# Mutations in a minibinder against a Mycolicibacterium ESAT-6-like protein

The target was an ESAT-6-like protein from Mycolicibacterium.

Target sequence: MAGVLRMQIEETVTTAQSLANRADDLGRELADIARNWSDLTGTWIGKAGSAYEAAWDEWHQDAKVVVAVLQEHSSLLVQSAALLAEHEDRASSALGRVHDSGEPT

Starting binder sequence: DKRILREAEDLLRQWRRIRRIIQALIAAIDSDDDEVERLAEELLEALRANRRALRAFVREVRR

Computed backbone of the complex, before any changes:
């Protein structure tokens, strides 16, 4: 029982960290893409630009949402890990009272 | 959540490809009109295809 809960906490923390890292990676990549797009459109002028501008705008809006929802999801998973860890600490403290017959000085 | 992690990593690869297409366009725009046309078409297709994947990803994460 205790080993299964500890493994669940460790897996949840690991997954949350990985998701947060991926959200950061996607956010940095999006910023780089947006800078490159700005550079491109500053050079590339013409009627074809309006079709590309619409496709870009739609993609960019959705990409911003992806970064935001992944960041939120990773934060919620961190909170879940914290709650699991708090539960483990309470369970461990109860076992510690029974197992450790006294407090160290 | 491992499925979301794999999909996020796949999105990152797709976005890196989009960045590379844009960078190649920037490099070609002064010197190779045929390459610009090819890369511009490739970019438009990548943005449209990736947009569908982004919407599916958001729905999955929000479940």
């Amino acid at each position: 029982m205790a080993g299964v809960l500890r493994m669940q906490i460790e897996e949840t923390v690991t997954t949350a960290q990985s998701l947060a890292n991926r959200a950061d990676d996607l956010g940095r990549e999006l910023a780089d893409i947006a800078r490159n797009w700005s550079d491109l459109t500053g050079t590339w002028i013409g009627k074809a630009g309006s079709a590309y501008e619409a496709a870009w705008d739609e993609w960019h809006q959705d990409a911003k949402v992806v970064v935001a929802v992944l960041q939120e999801h990773s934060s919620l998973l961190v909170q879940s890990a914290a709650l699991l860890a708090e539960h483990e600490d309470r369970a461990s403290s109860a076992l510690g009272r029974v197992h450790d017959s006294g407090e160290p000085t | 959540d491992k499925r979301i992690l794999r999909e996020a990593e796949d999105l990152l690869r797709q976005w890196r490809r989009i960045r590379r297409i844009i960078q190649a366009l920037i490099a070609a725009i002064d010197s190779d009109d045929d390459e610009v046309e090819r890369l511009a078409e490739e970019l438009l297709e990548a943005l449209r295809a990736n947009r569908r994947a982004l919407r599916a990803f958001v729905r999955e994460v929000r479940r």

All structures and binding outcomes described here were computed, and none was measured.

## L12R+I22L+R51K

In the binder's first helix, Leu12 lay against target Asp25, Leu26 and Glu29, and Ile22 against Asn36, Trp37 and Leu40. In its second, Arg51 touched target Trp59 and formed salt bridges with Glu58 and Asp62. Applied to the starting design, the first parent, L12R+I22L+R51K was predicted to disfavor binding and was dropped.

Of those target partners, Arg12 kept only Leu26, Leu22 only Asn36, and Lys51 only Glu58. Thinner packing may explain the decline, but no single mutation could be blamed.

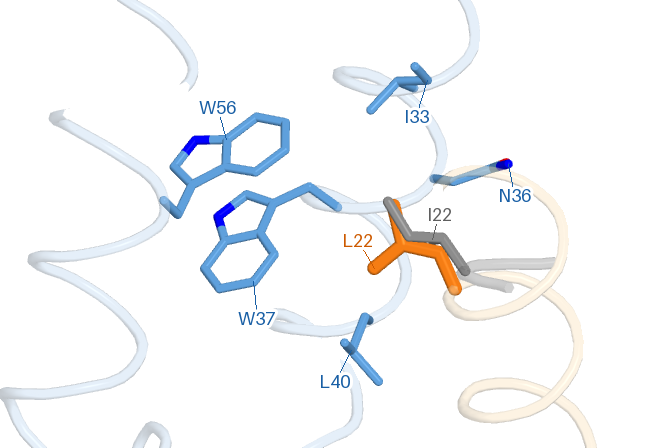
I22L is shown with the old side chain in gray, the new one in orange, and target Ile33, Asn36, Trp37, Leu40 and Trp56 in blue. In every panel, a dashed line is a polar contact in that particular model; the text follows the consensus of the predictions, so the two can differ.

## L12M

Binder Leu12, which rested on target Asp25, Leu26 and Glu29, became methionine. The prediction for L12M was that binding stayed flat, and the parent was kept. Met12 reached the same residues, suggesting that one hydrophobic side chain could stand in for the other.

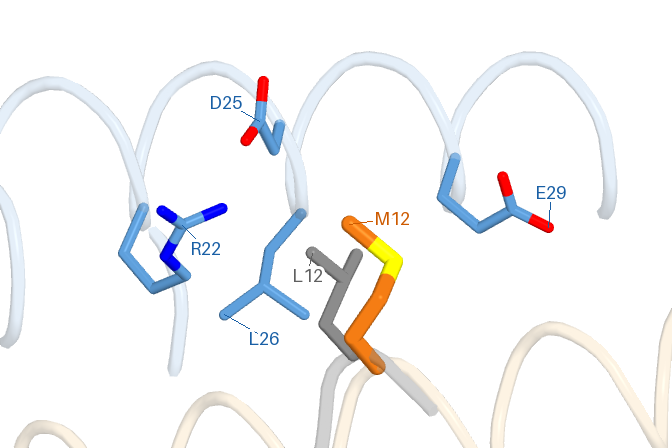
L12M is shown with target Arg22, Asp25, Leu26 and Glu29.

## L12H+W15Y+A40W

This mutant changed binder Leu12 again, along with Trp15, which spanned a largely hydrophobic target patch including Leu26, Leu30, Ile33, Trp59, Ala63, Val66 and Val67, and Ala40, which met target Trp44 and Tyr52. It was modelled to bind about as strongly as the parent and was not retained.

His12 hydrogen-bonded to target Arg22 and Glu29. Tyr15 covered less of the patch but bonded to the Ala63 backbone, while Trp40 additionally reached target Trp37 and Leu40. Gains and losses may have cancelled.

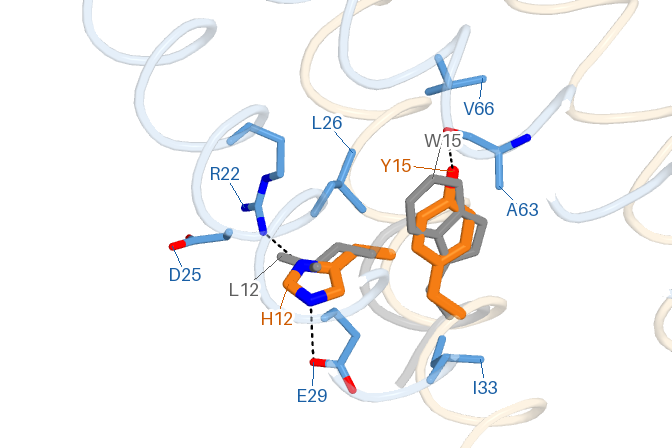
W15Y and L12H are shown with target Arg22, Leu26, Glu29, Ile33 and Ala63.

## D1N+A8S+E9G

Binder Asp1 hydrogen-bonded to target His73, while Ala8 and Glu9 leaned on target Arg22. The binder bearing D1N+A8S+E9G was predicted to engage the target more tightly than the parent did, and it became the new parent.

Asn1 kept the His73 bond and touched target Thr15. Gly9 largely withdrew from Arg22, which now hydrogen-bonded to binder Ser8 and the Leu5 backbone. Better polar pairing around this arginine plausibly helped, although the mutations were not tested separately.

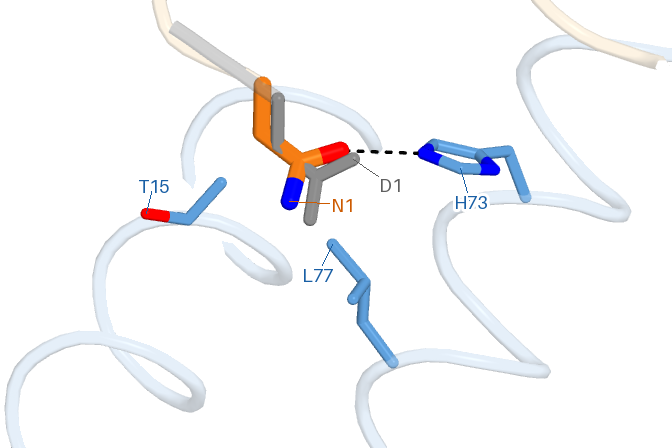
D1N is shown with target Thr15, His73 and Leu77.

## E41K

E41K reversed the charge of a second-helix binder residue that only grazed target Tyr52. All told, the mutant was expected to bind much as the parent did, and it was set aside. Lys41 was equally peripheral, which probably left its charge little to act on.

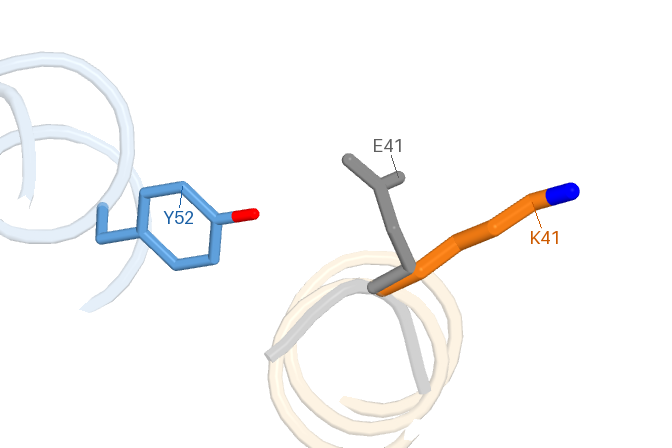
E41K is shown beside target Tyr52.

## F57Y

Binder Phe57, late in the second helix, sat against target Val66. Applied to the parent, F57Y was binding-neutral in the prediction and was not kept. Tyr57 touched both Val66 and Leu70, but binder Ile4 lost target His73 and binder Trp15 lost Val66, perhaps offsetting the gain.

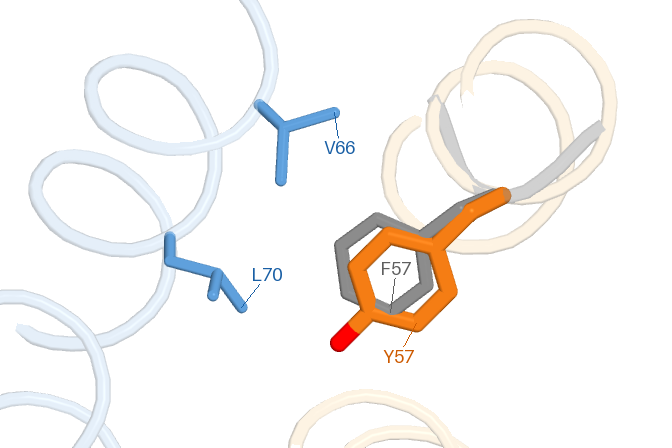
F57Y is shown with target Val66 and Leu70.

## R16F

Binder Arg16 lay along target Glu29 and formed a salt bridge with it. For R16F, computed binding was flat, so arginine stayed. Phe16 still touched Glu29 without pairing with its charge, implying that this salt bridge was dispensable.

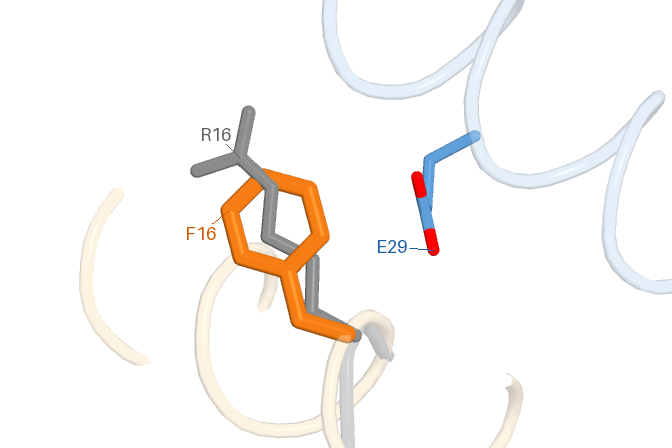
R16F is shown beside target Glu29.

## V58S

V58S put a small polar residue where binder Val58 met target Val65, Val66 and Val69. The mutant was predicted to bind about as strongly as the parent, which remained in place. Ser58 scarcely reached these valines, so this hydrophobic contact apparently contributed little.

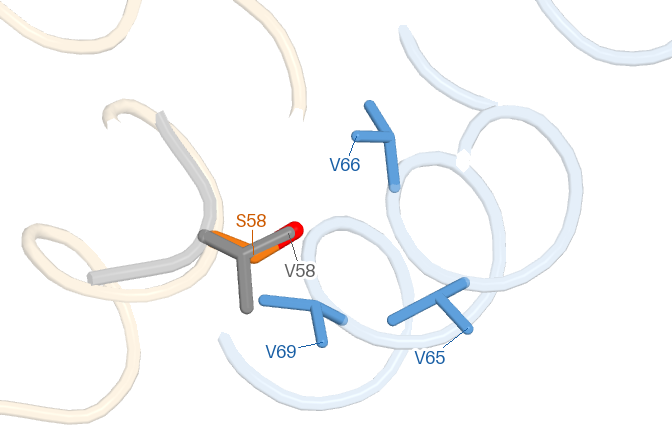
V58S is shown with target Val65, Val66 and Val69.

## R19N

Binder Arg19, in the first helix, formed a salt bridge with target Glu29 and rested against Asp32 and Ile33. The binder bearing R19N was modelled to engage the target more tightly than the parent did, and the mutation was carried forward.

Asn19 kept the Ile33 contact and hydrogen-bonded to target Glu29, Asp32 and Asn36. A short amide, able to donate and accept hydrogen bonds, probably fitted this polar cluster better than a long, flexible arginine.

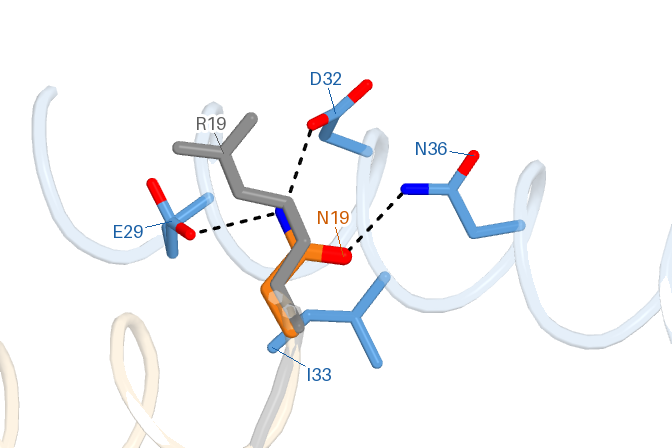
R19N is shown with target Glu29, Asp32, Ile33 and Asn36.

## V36T+L47N+F57T

Polar residues replaced three hydrophobic ones in the binder's second helix. Val36 had touched target Trp44, Leu47 target Ala55 and Trp59, and Phe57 target Val66 and Leu70. All told, the mutant was predicted to bind more weakly, and it was discarded.

Thr36 made no stable contact, Asn47 kept only Trp59, and Thr57 merely brushed Val66. Binder Asn50 also lost its packing against Trp59. Poorer coverage of the target's nonpolar surface was a likely cause, though each mutation's share was unresolved.

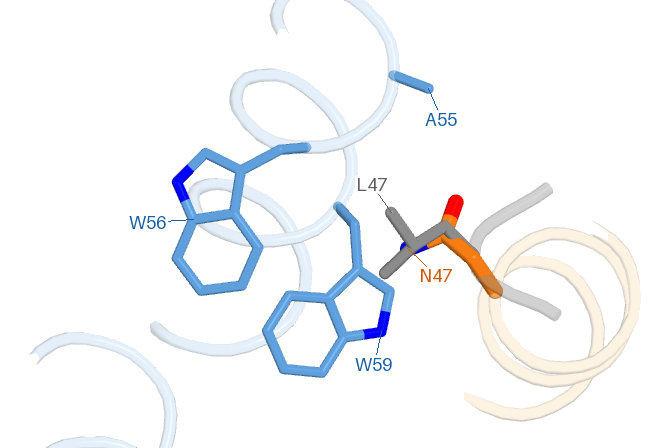
L47N is shown with target Ala55, Trp56 and Trp59.

## R62W

Near the binder's C-terminus, Arg62 only skimmed target Val65 and Val69. Introduced into the parent, R62W was computed to be binding-neutral and was not adopted. Trp62 settled against Val69 while binder Val58 lost it, so one contact may simply have replaced another.

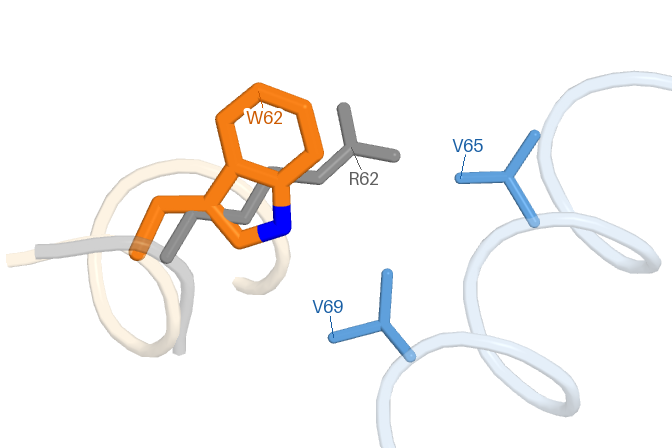
R62W is shown with target Val65 and Val69.

## I26D+I29K+E41A

Late in the binder's first helix, Ile26 met target Asn36 and Leu40, and Ile29 met target Trp44. Binder Glu41 hardly reached target Tyr52. The prediction for I26D+I29K+E41A was essentially unchanged binding, and the parent stood.

Asp26 made only marginal contact, Lys29 shifted to target Thr43, and Ala41 stayed peripheral. Binder Leu25 picked up Trp44, possibly compensating for the missing isoleucines.

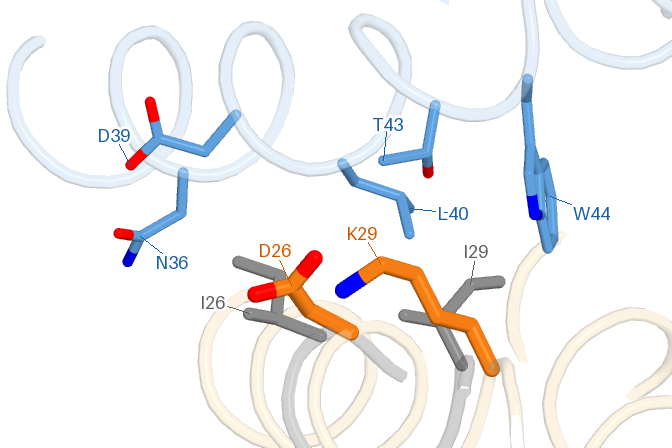
I26D and I29K are shown with target Asn36, Asp39, Leu40, Thr43 and Trp44.

## L11V+R51D+R62N

Binder Leu11 grazed target Leu26 and Val66, Arg51 formed salt bridges with target Glu58 and Asp62, and Arg62 lay loosely by target Val65 and Val69. The mutant was modelled to bind about as strongly as the parent and was not taken further.

Asp51 placed a negative charge near both acidic residues but touched target Trp59. Val11 engaged Leu26, Asn62 remained marginal, and binder Leu47 gained target Trp56. The added packing may have balanced the expected repulsion.

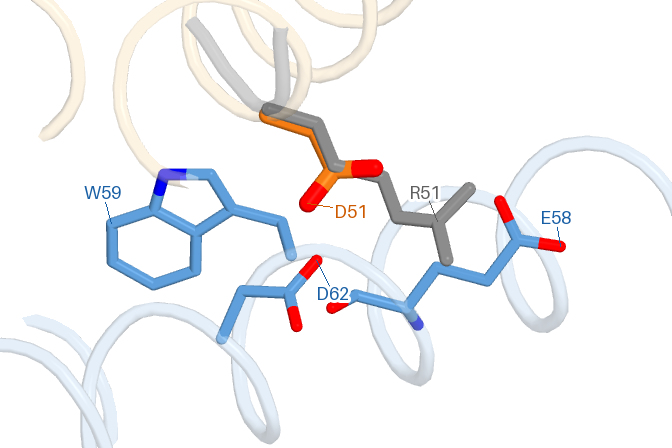
R51D is shown with target Glu58, Trp59 and Asp62.

## G9W

Binder Gly9, inherited from an earlier mutant, had little contact with target Arg22. The binder bearing G9W was predicted to engage the target about as tightly as the parent did, so glycine remained. Trp9 lay against Arg22, but side-chain packing from this position seemed to add little.

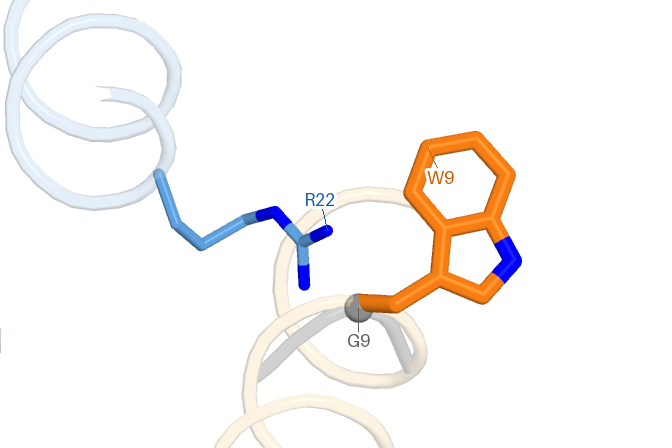
G9W is shown beside target Arg22.

## F57H

F57H put a smaller, more polar ring where binder Phe57 covered target Val66 and Leu70. Overall, the mutant was expected to bind no differently, and it was not kept. His57 only brushed those residues, suggesting that close packing here was not essential.

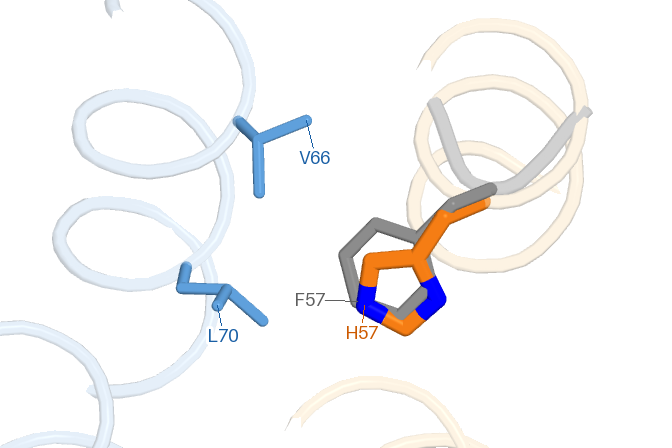
F57H is shown with target Val66 and Leu70.

## E41I

Binder Glu41, on the fringe of target Tyr52, was next made hydrophobic. Applied to the parent, E41I was predicted to be binding-neutral and was set aside. Ile41 likewise hardly touched Tyr52, probably explaining the indifference, and a new contact between binder Asn1 and target Leu77 brought no evident benefit.

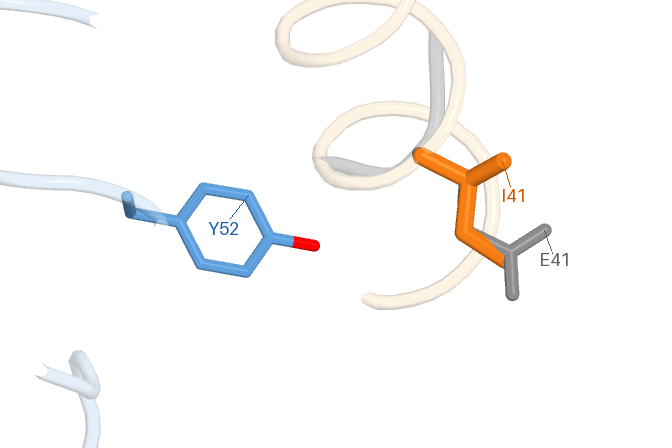
E41I is shown beside target Tyr52.

## R55N

Binder Arg55 formed a salt bridge with target Asp62. For R55N, modelled binding was flat, and the parent was retained. Asn55 scarcely reached Asp62, but binder Arg51 still paired with that residue and may have made the lost bridge redundant.

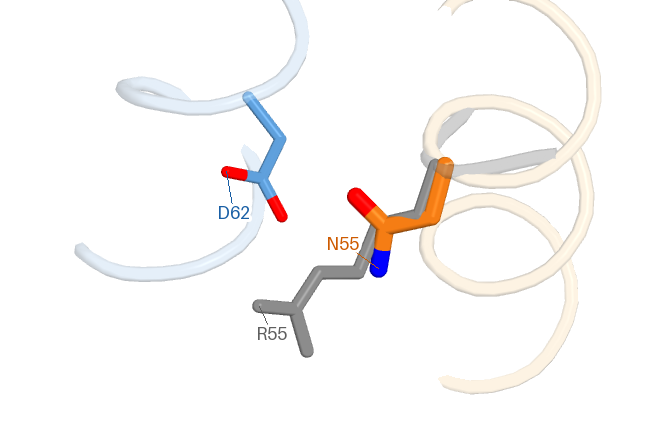
R55N is shown beside target Asp62.

## N1R+I22V+R55H

In this parent, binder Asn1 only grazed target Thr15, Ile22 met target Asn36, Trp37 and Leu40, and Arg55 paired with target Asp62. The mutant was computed to bind about as strongly as the parent and did not replace it.

Arg1 had no lasting contact, Val22 kept only Asn36, and His55 hydrogen-bonded to Asp62. Binder Leu43 gained Trp37, perhaps making up for the shorter valine.

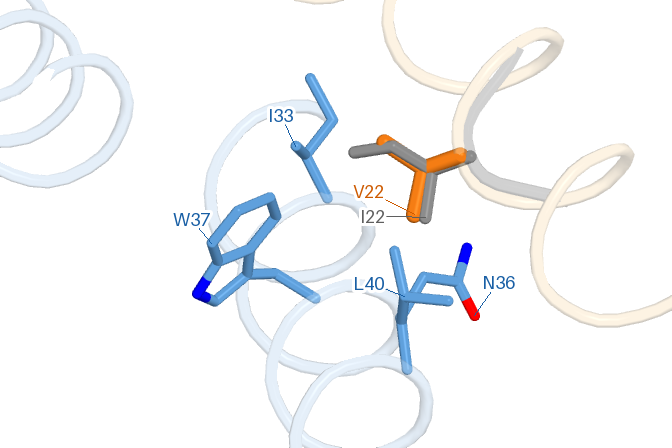
I22V is shown with target Ile33, Asn36, Trp37 and Leu40.

## I29E+V36A+R51A

Binder Ile29 and Val36 both touched target Trp44, while Arg51 bridged target Glu58 and Asp62. The binder bearing I29E+V36A+R51A was predicted to engage the target about as tightly as the parent did, and it was not adopted.

Glu29 of the binder hydrogen-bonded to target Thr43, Ala36 had no consistent partner, and Ala51 touched target Trp59. Either the lost interactions were minor or the new ones offset them.

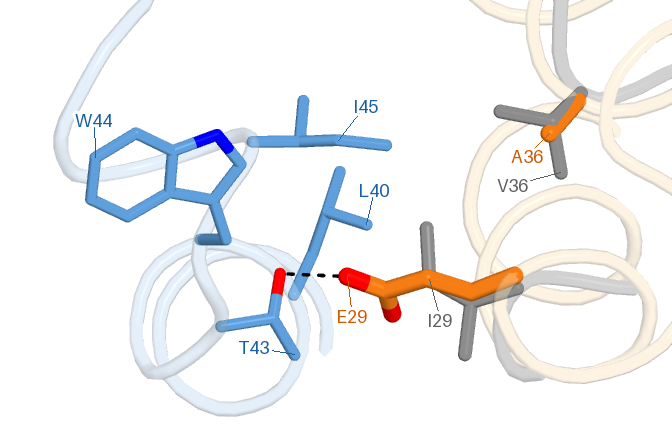
I29E and V36A are shown with target Leu40, Thr43, Trp44 and Ile45.

## D1N+A8S+E9G+R19N

The best design overall carried D1N+A8S+E9G+R19N. Its interface was modelled with confidence, and its predicted binding was far better than that of the starting design.

Final binder sequence: NKRILRESGDLLRQWRRINRIIQALIAAIDSDDDEVERLAEELLEALRANRRALRAFVREVRR

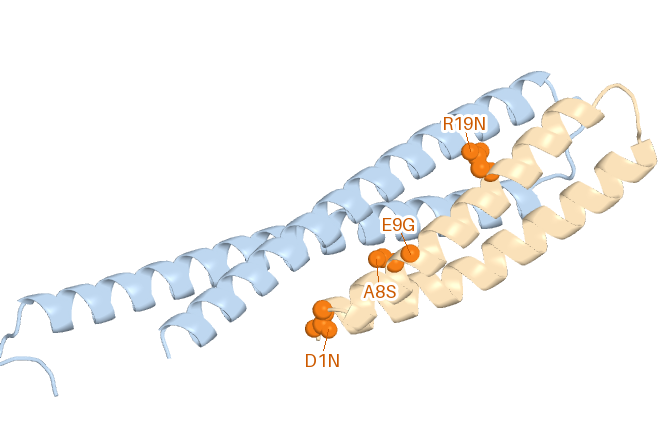
The final complex is shown with the target in pale blue, the binder in pale orange, and side chains differing from the start as orange spheres.

The predictions favored a hydrophobic core flanked by short hydrogen-bonding side chains. Binder Trp15 covered the target patch around Leu26, Leu30, Ile33 and Trp59, while binder Ile18, Leu47, Asn50 and Leu54 also gathered around Trp59. Binder Leu12 and Ile22 extended the packing along the first helix. Several of these positions were never mutated, so their importance was inferred from contacts alone.

The predicted gains came at polar sites. The clearest preference was for asparagine at binder position 19, facing target Glu29, Asp32 and Asn36. Binder Ser8, facing target Arg22, was favored as part of a set with Asn1 and Gly9. By contrast, the salt bridges from binder positions 16, 51 and 55 appeared replaceable, positions 26, 29, 41, 58 and 62 tolerated quite different chemistry, and tryptophan at 9 or 62 offered no advantage.

The combinations to avoid, according to the predictions, were L12R+I22L+R51K and V36T+L47N+F57T, both of which thinned packing at several sites. Because positions 22, 36, 51 and 57 tolerated lost contacts in other mutants, Arg12 and Asn47 were the likeliest liabilities, although neither was tested alone. On that inference, the predictions favored an uncharged residue such as leucine or methionine at binder position 12 and a hydrophobic one at 47.